Substitutions in a nanobody designed against a Flexivirga protein

The starting design was a nanobody that laid its three binding loops, CDR1 to CDR3, across strands and neighbouring loops of its target, a pyridoxamine 5'-phosphate oxidase family protein from Flexivirga. All structures were computed, so every effect on binding is a prediction, not a measurement.

Target sequence: MSDLSEATAKALAKSKVAWLVLPDEQTVPVWYAAATDAALIVGGPGEQSVPELPPAIRVILRDKDTRAAVGPVDAWPVRLQPGTEPWEDAATALLAARQNNPPGGLREHWAAECTLWSIDLTGPHETDDEAQTVSS

Starting nanobody: QVQLVESGGGLVQAGGSLRLSCAASGSSSDLDAMGWYRQAPGKQRELVAAILSPDLTLYADSVKGRFTLSRDNAKNTVYLQMNSLKPEDTAVYYCNVGFNPGYWGQGTQVTVSS

The two are predicted to dock like this:
Amino acid sequence: MSDLSEATAKALAKSKVAWLVLPDEQTVPVWYAAATDAALIVGGPGEQSVPELPPAIRVILRDKDTRAAVGPVDAWPVRLQPGTEPWEDAATALLAARQNNPPGGLREHWAAECTLWSIDLTGPHETDDEAQTVSS
Amino acid sequence: QVQLVESGGGLVQAGGSLRLSCAASGSSSDLDAMGWYRQAPGKQRELVAAILSPDLTLYADSVKGRFTLSRDNAKNTVYLQMNSLKPEDTAVYYCNVGFNPGYWGQGTQVTVSS
């Protein structure tokens, strides 16, 4: 069940930037590719500097029309595994949103040396963070 | 596409000041979040200061209290006032729009001599 406010959903879909706010108050500016109720990011060598993300953070989004901050809102980062469908889908979206055309092999570089994250903005998905993941 | 024009770098003695300017033109969405990064020889590019919205500014710990970021939204320009400069601030400074690594200009060299 999605409980994103209208303002949050609009900001997520239309803005390309956000600030990640970690529990230790570290704030990380990022660009992202929008997905349904999530922001997809890549961090690592040659990309933006993103530290290891804890299971819960906050995110400040931006209303593209008014330029006002939207949030902070709760968010739940999921590290994506290279070679899985979620990782491949995120990589495709991120490649489309990445505005430079870097030297060939960017997807391979991301798989080998970077981390792709899905920053989920809907309320905690009990199945994503609970025993289902552990029992698998 | 966004075009970025950085200016204001130079050679300065330790303890001195410089003011960097970054003017951007082009599409509207990329102009709403701007900031400064720097890269010293042999090091990775690092964030120095950024603005996400009129009320949200971020500084790297190494520059807090010495650097001040400001923005003129009407001119789509971000300024970085750098005071109390130290030799370790020596780097090429880049402005960026949208925090996307593909929007880098040539940068502006800041060299702080002891």

Numbering is sequential along each chain, not by an antibody scheme. In CDR1, Asp32 formed salt bridges with target Arg62 and Arg67. In CDR2, Leu52, Leu56 and Leu58 gathered around target Trp19. CDR3 covered target Val17, Pro29 and Trp31 and reached the loop containing target Arg98. Each candidate was made from, and compared with, the current lead, initially this design.

The first candidate combined D32K, at the aspartate bridging those two arginines, with G102T, at a glycine whose backbone hydrogen-bonded to target Asn100. Predicted affinity was far lower, and no reliable pose emerged. Lysine probably faced repulsion from the arginines, although the threonine may also have contributed.

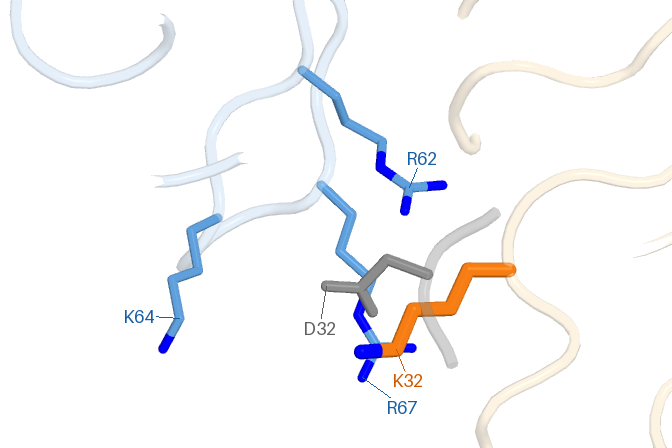
D32K near target Arg62, Lys64 and Arg67, with the old side chain gray, the new one orange and target residues blue. In every panel, a dashed line is a polar contact in that particular model; a bond that most other predictions lack is treated as absent in the text.

D32R changed the same aspartate, alongside I51V and G98V, at residues that only grazed the target, the former at Trp19 and the latter at Val17 and Trp31. The set was predicted to destabilize the complex severely. Its placement was uncertain, but a positive charge again seemed ill suited to the basic patch.

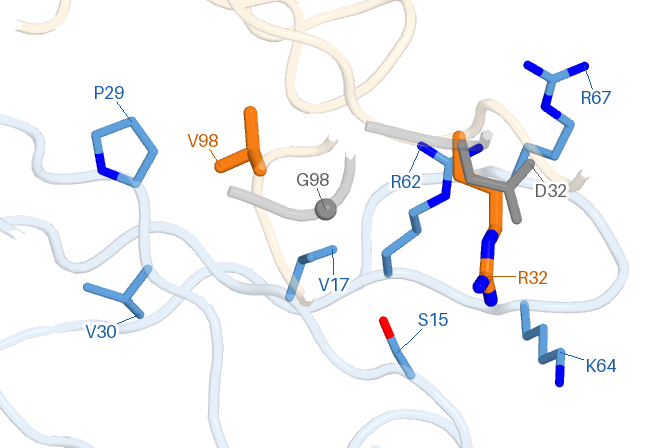
D32R and G98V, overlaid on the earlier pose, with target Val17, Arg62 and Arg67.

A33I enlarged an alanine resting on target Val17, while L58N replaced a leucine touching target Trp19, Thr27 and Pro29. Predicted affinity was essentially unchanged, and neither substitution was kept. Ile33 added contact with target Arg62, and Asn58 stayed on Trp19 and hydrogen-bonded to Thr27 but left Pro29. Gains and losses may have cancelled.

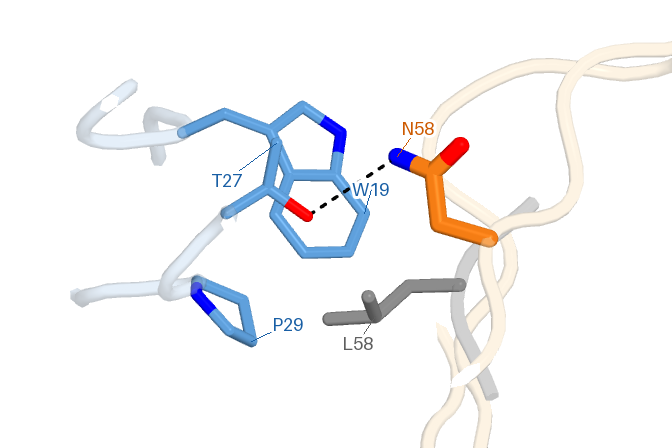
L58N beside target Trp19, Thr27 and Pro29.

L56G removed a side chain lying against target Trp19 and Ile60, and L58Y put an aromatic ring in place of the neighbouring leucine on Trp19. This candidate was predicted to bind worse and could not be placed with confidence. Lost hydrophobic cover at position 56 is a plausible cause, though the tyrosine's effect was not separated.

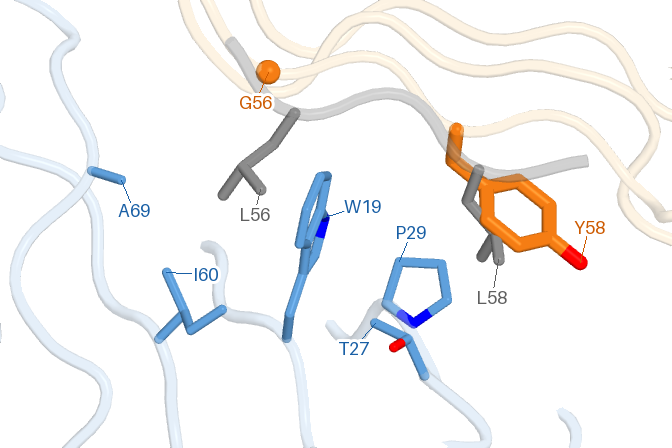
L56G and L58Y with target Trp19, Pro29 and Ile60.

L52E, L56M and N100R came together. Binder Leu52 had touched target Val17, Ala18, Trp19 and Ile60, with a backbone hydrogen bond to Arg62; Leu56 had covered target Trp19 and Ile60, and binder Asn100 target Trp31. The three were predicted to improve binding and entered the current lead. Glu52 hydrogen-bonded to Trp19 and formed a salt bridge with Arg62, which also paired with binder Asp55 and lost Asp32. Met56 preserved the leucine's contacts, and Arg100 touched target Gln99 as well as Trp31. A carboxylate can serve both an indole NH and an arginine, which may explain the gain, but no substitution was tested alone.

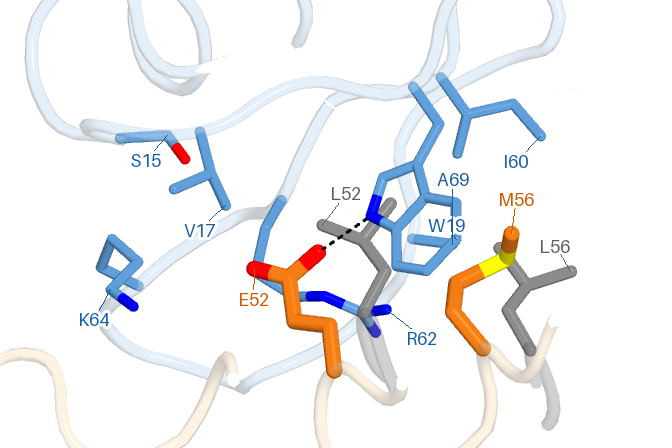
L52E and L56M among target Val17, Trp19, Ile60 and Arg62.

F99L shrank a residue spanning target Val17, Trp19, Pro29 and Val30, while G102D replaced a glycine that now lacked a steady contact. Predicted affinity fell sharply. Asp102 formed a salt bridge with target Arg98, but Leu99 retained only Val17, the pose shifted, and contacts in CDR1 and CDR2 were lost. In this candidate, the reduced packing seemingly outweighed the new charge pair.

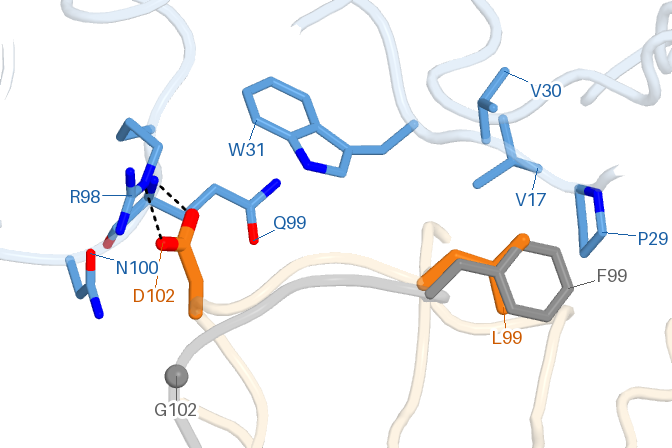
F99L and G102D with target Val17, Pro29, Arg98 and Asn100.

D32Y removed the acid paired with target Arg67, A50V enlarged a residue brushing target Trp19 and Pro29, and R100L replaced the arginine on target Trp31 and Gln99. The candidate was predicted to bind much worse, with no dependable pose. Loss of the salt bridge would fit the earlier results at position 32, though either accompanying change could have mattered.

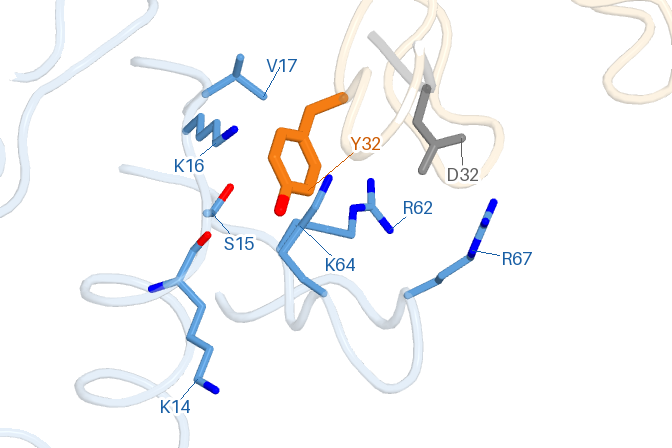
D32Y, overlaid on the earlier pose, near target Arg62, Lys64 and Arg67.

P54Y and P101E replaced two prolines, the first lying against target Arg67 and the second against target Trp31 and Glu47. The pair was predicted to destabilize the complex greatly, and the pose was uncertain. Both loops may have lost rigidity, and Glu47 may have repelled the new glutamate.

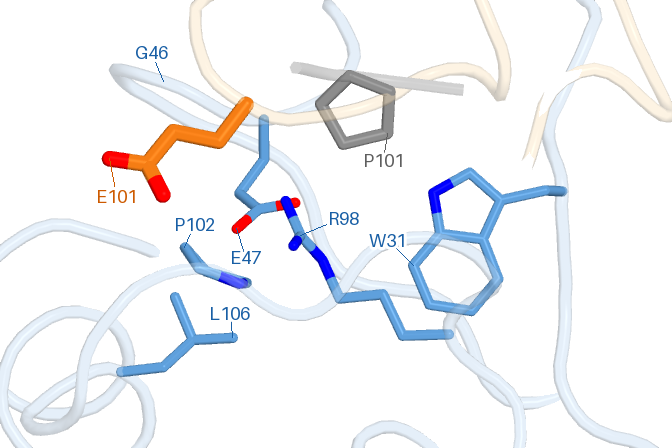
P101E with target Trp31, Glu47 and Arg98.

A33T altered the alanine on target Val17, and D55E lengthened the acid paired with target Arg62. Together they were predicted to impair binding severely. The binding geometry was left unresolved, so contacts could not explain why such modest changes cost so much.

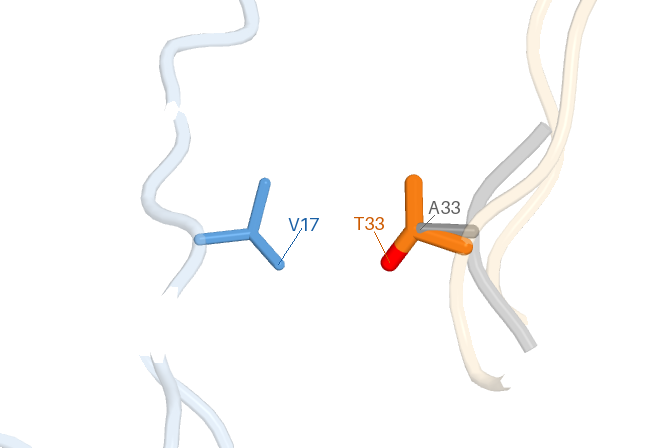
A33T next to target Val17.

R100S and P101T replaced two residues that shared target Trp31, the arginine also touching target Gln99 and the proline target Glu47. Much lower predicted affinity followed, without a trustworthy pose. Small polar residues may have covered the tryptophan poorly, and removing proline may have loosened CDR3.

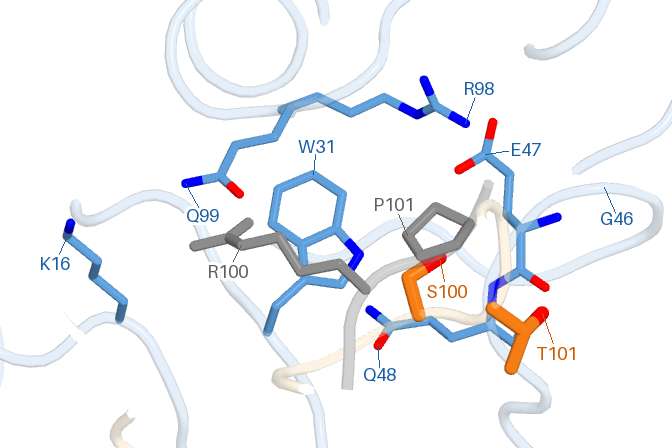
R100S and P101T, overlaid on the earlier pose, with target Trp31, Glu47 and Gln99.

S53W enlarged a serine that grazed target Arg62, F99W enlarged the ring over target Val17 and Pro29, and P101H replaced the proline on target Trp31. This candidate was predicted to bind far worse. No convincing placement was found; three bulkier rings may have crowded the interface.

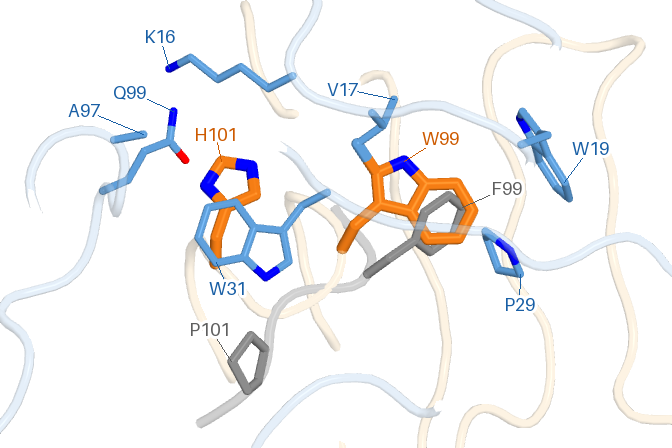
F99W and P101H with target Val17, Trp19, Pro29 and Trp31.

S29D, at a serine with no lasting target contact, accompanied F99L, at the phenylalanine on target Val17, Trp19, Pro29 and Val30. Predicted affinity was lower. Asp29 only brushed target Lys64, Leu99 kept just Val17 and Pro29, and binder Asp32 lost its salt bridge to target Arg67. A new hydrogen bond from binder Arg100 to the backbone of target Tyr32 apparently did not compensate.

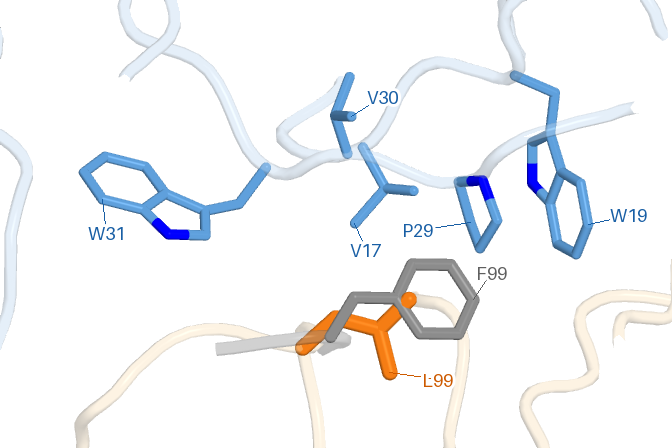
F99L with target Val17, Trp19, Pro29 and Val30.

L58F changed the leucine on target Trp19, Thr27 and Pro29, and G102D changed the unengaged CDR3 glycine. The combination was predicted to stabilize the complex and became the current lead. Phe58 lay against target Trp19, Gln26, Val28 and Pro29, while Asp102 formed a salt bridge with target Arg98 and touched target Asn100. Broader aromatic packing and the charge pair could each have helped, even though binder Asp55 lost its bridge to target Arg62.

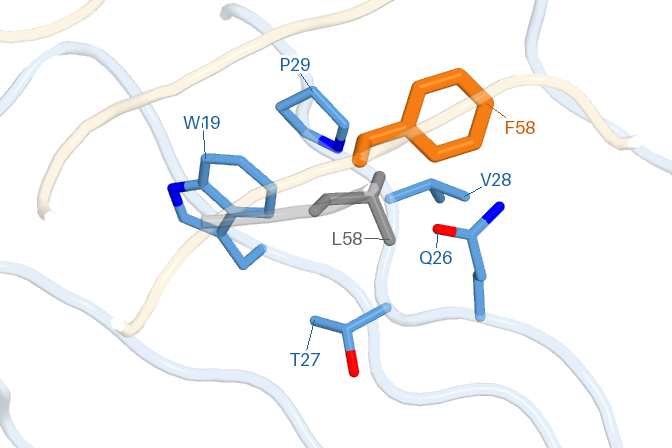
L58F with target Trp19, Gln26, Val28 and Pro29.

S29F replaced the still unengaged serine, and F99L replaced a phenylalanine that by now touched only target Val17 and Pro29. Predicted affinity was higher, and both substitutions joined the current lead. Leu99 kept both contacts, binder Asp102 gained a hydrogen bond to the backbone of target Gln99, and Phe29 found no steady partner. Unlike in the earlier F99L candidates, leucine gave up no contacts here, suggesting that its effect depended on the surrounding residues. Contacts did not reveal any role for Phe29.

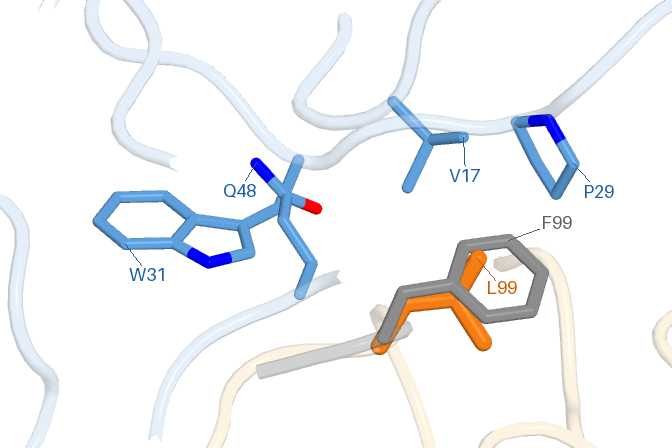
F99L with target Val17, Pro29 and Trp31.

S28I and D55G altered two residues that had no persistent target contact in the current lead. They were predicted to impair binding. Neither new residue engaged the target, but binder Phe58 left target Val28 and binder Tyr103 left target Asn100. The cause was unclear, perhaps an indirect change in loop shape.

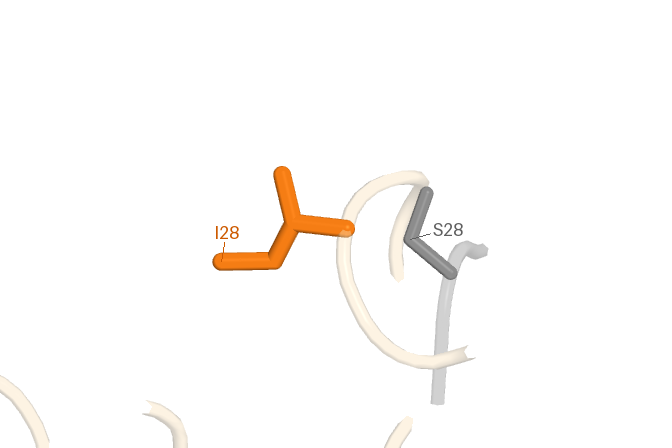
S28I, with no target residue near enough to be drawn.

L99F restored phenylalanine over target Val17 and Pro29, while P101D replaced a proline that touched target Trp31 and Arg98 and made a backbone hydrogen bond to the latter. The candidate was predicted to bind worse. Phe99 matched the leucine's contacts, but Asp101 merely grazed target Asn100, and binder Asp102 lost two hydrogen bonds. Removal of the proline therefore seemed the likelier cause.

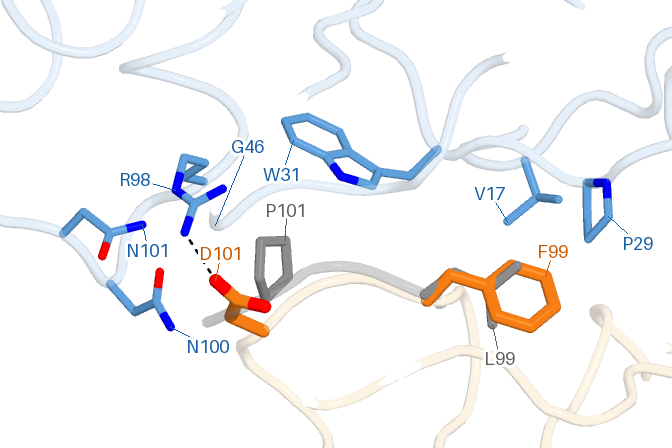
L99F and P101D with target Val17, Pro29, Trp31 and Arg98.

M56L, F58K and R100K changed the methionine on target Trp19 and Ile60, the ring spanning target Trp19 and Pro29, and the arginine that touched target Lys16 and Trp31 and hydrogen-bonded to the Tyr32 backbone. Predicted affinity dropped steeply, leaving no reliable pose. Since leucine had served at position 56 before, suspicion falls on the lysines, particularly the charge placed on the largely nonpolar patch facing position 58.

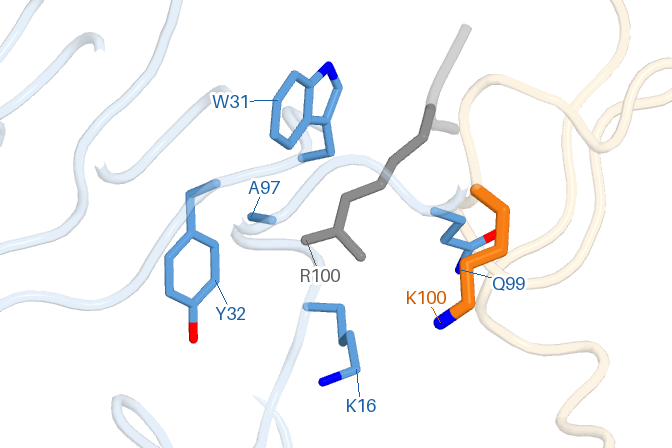
R100K, overlaid on the earlier pose, with target Lys16, Trp31 and Tyr32.

F58V and R100Y changed the same ring and arginine, together with Y103E, at a tyrosine resting on target Asn100. The set was predicted to impair binding greatly. Val58 kept target Trp19 and Pro29 but not Gln26 or Val28. Tyr100 stayed on target Trp31 and hydrogen-bonded to the backbone of Ala97 instead of Tyr32. Glu103 gained a hydrogen bond to target Asn100 as binder Asp102 lost one. The exchanged hydrogen bonds probably could not offset the reduced packing.

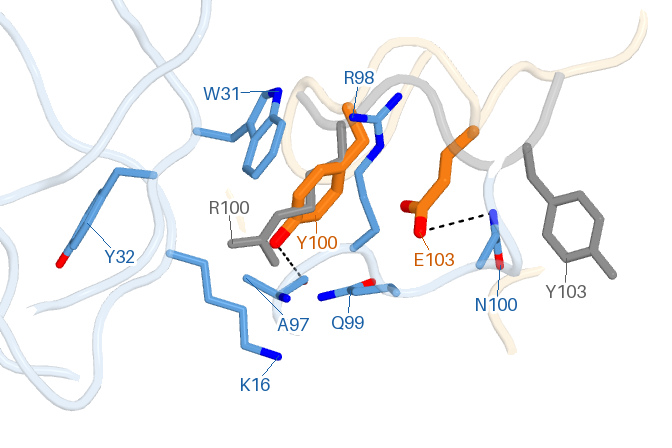
R100Y and Y103E with target Trp31, Tyr32, Ala97 and Asn100.

The best design overall was the lead produced by S29F and F99L, which also carried L52E, L56M, L58F, N100R and G102D. It was predicted to bind far better than the starting design, through a confidently modelled interface.

Final nanobody: QVQLVESGGGLVQAGGSLRLSCAASGSSFDLDAMGWYRQAPGKQRELVAAIESPDMTFYADSVKGRFTLSRDNAKNTVYLQMNSLKPEDTAVYYCNVGLRPDYWGQGTQVTVSS

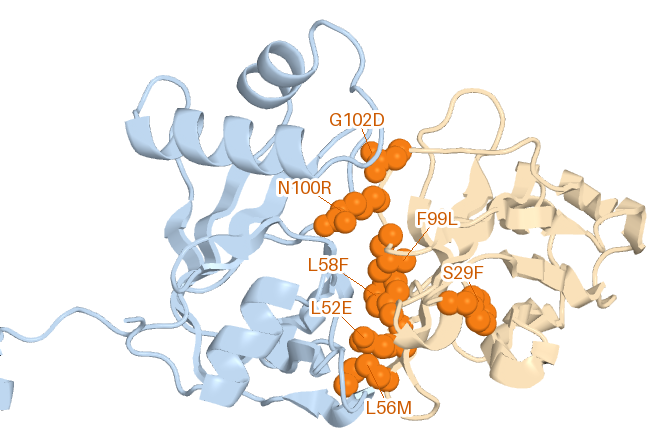
The final complex, with the target pale blue, the binder pale orange and side chains that differ from the start as orange spheres.

For this target, the predictions favor a hydrophobic centre flanked by acids that meet its arginines. In the centre, binder Met56 and Phe58 covered target Trp19 and its neighbours, Ala33 rested on target Val17, and Leu99 spanned target Val17 and Pro29, although leucine appeared in an improved candidate only once Phe58 and Asp102 were present. On the flanks, binder Glu52 paired with target Arg62, Asp102 with target Arg98 and, in the final model, Asp30 with target Arg67. Binder Arg100 and Pro101 covered target Trp31, and every candidate lacking that proline was predicted to bind worse. Because substitutions came in groups, individual assignments remain inferences, but the predictions argue against basic or aromatic residues at binder position 32, glycine at 56, lysine or valine at 58, tryptophan at 99, and replacement of Arg100 or Pro101.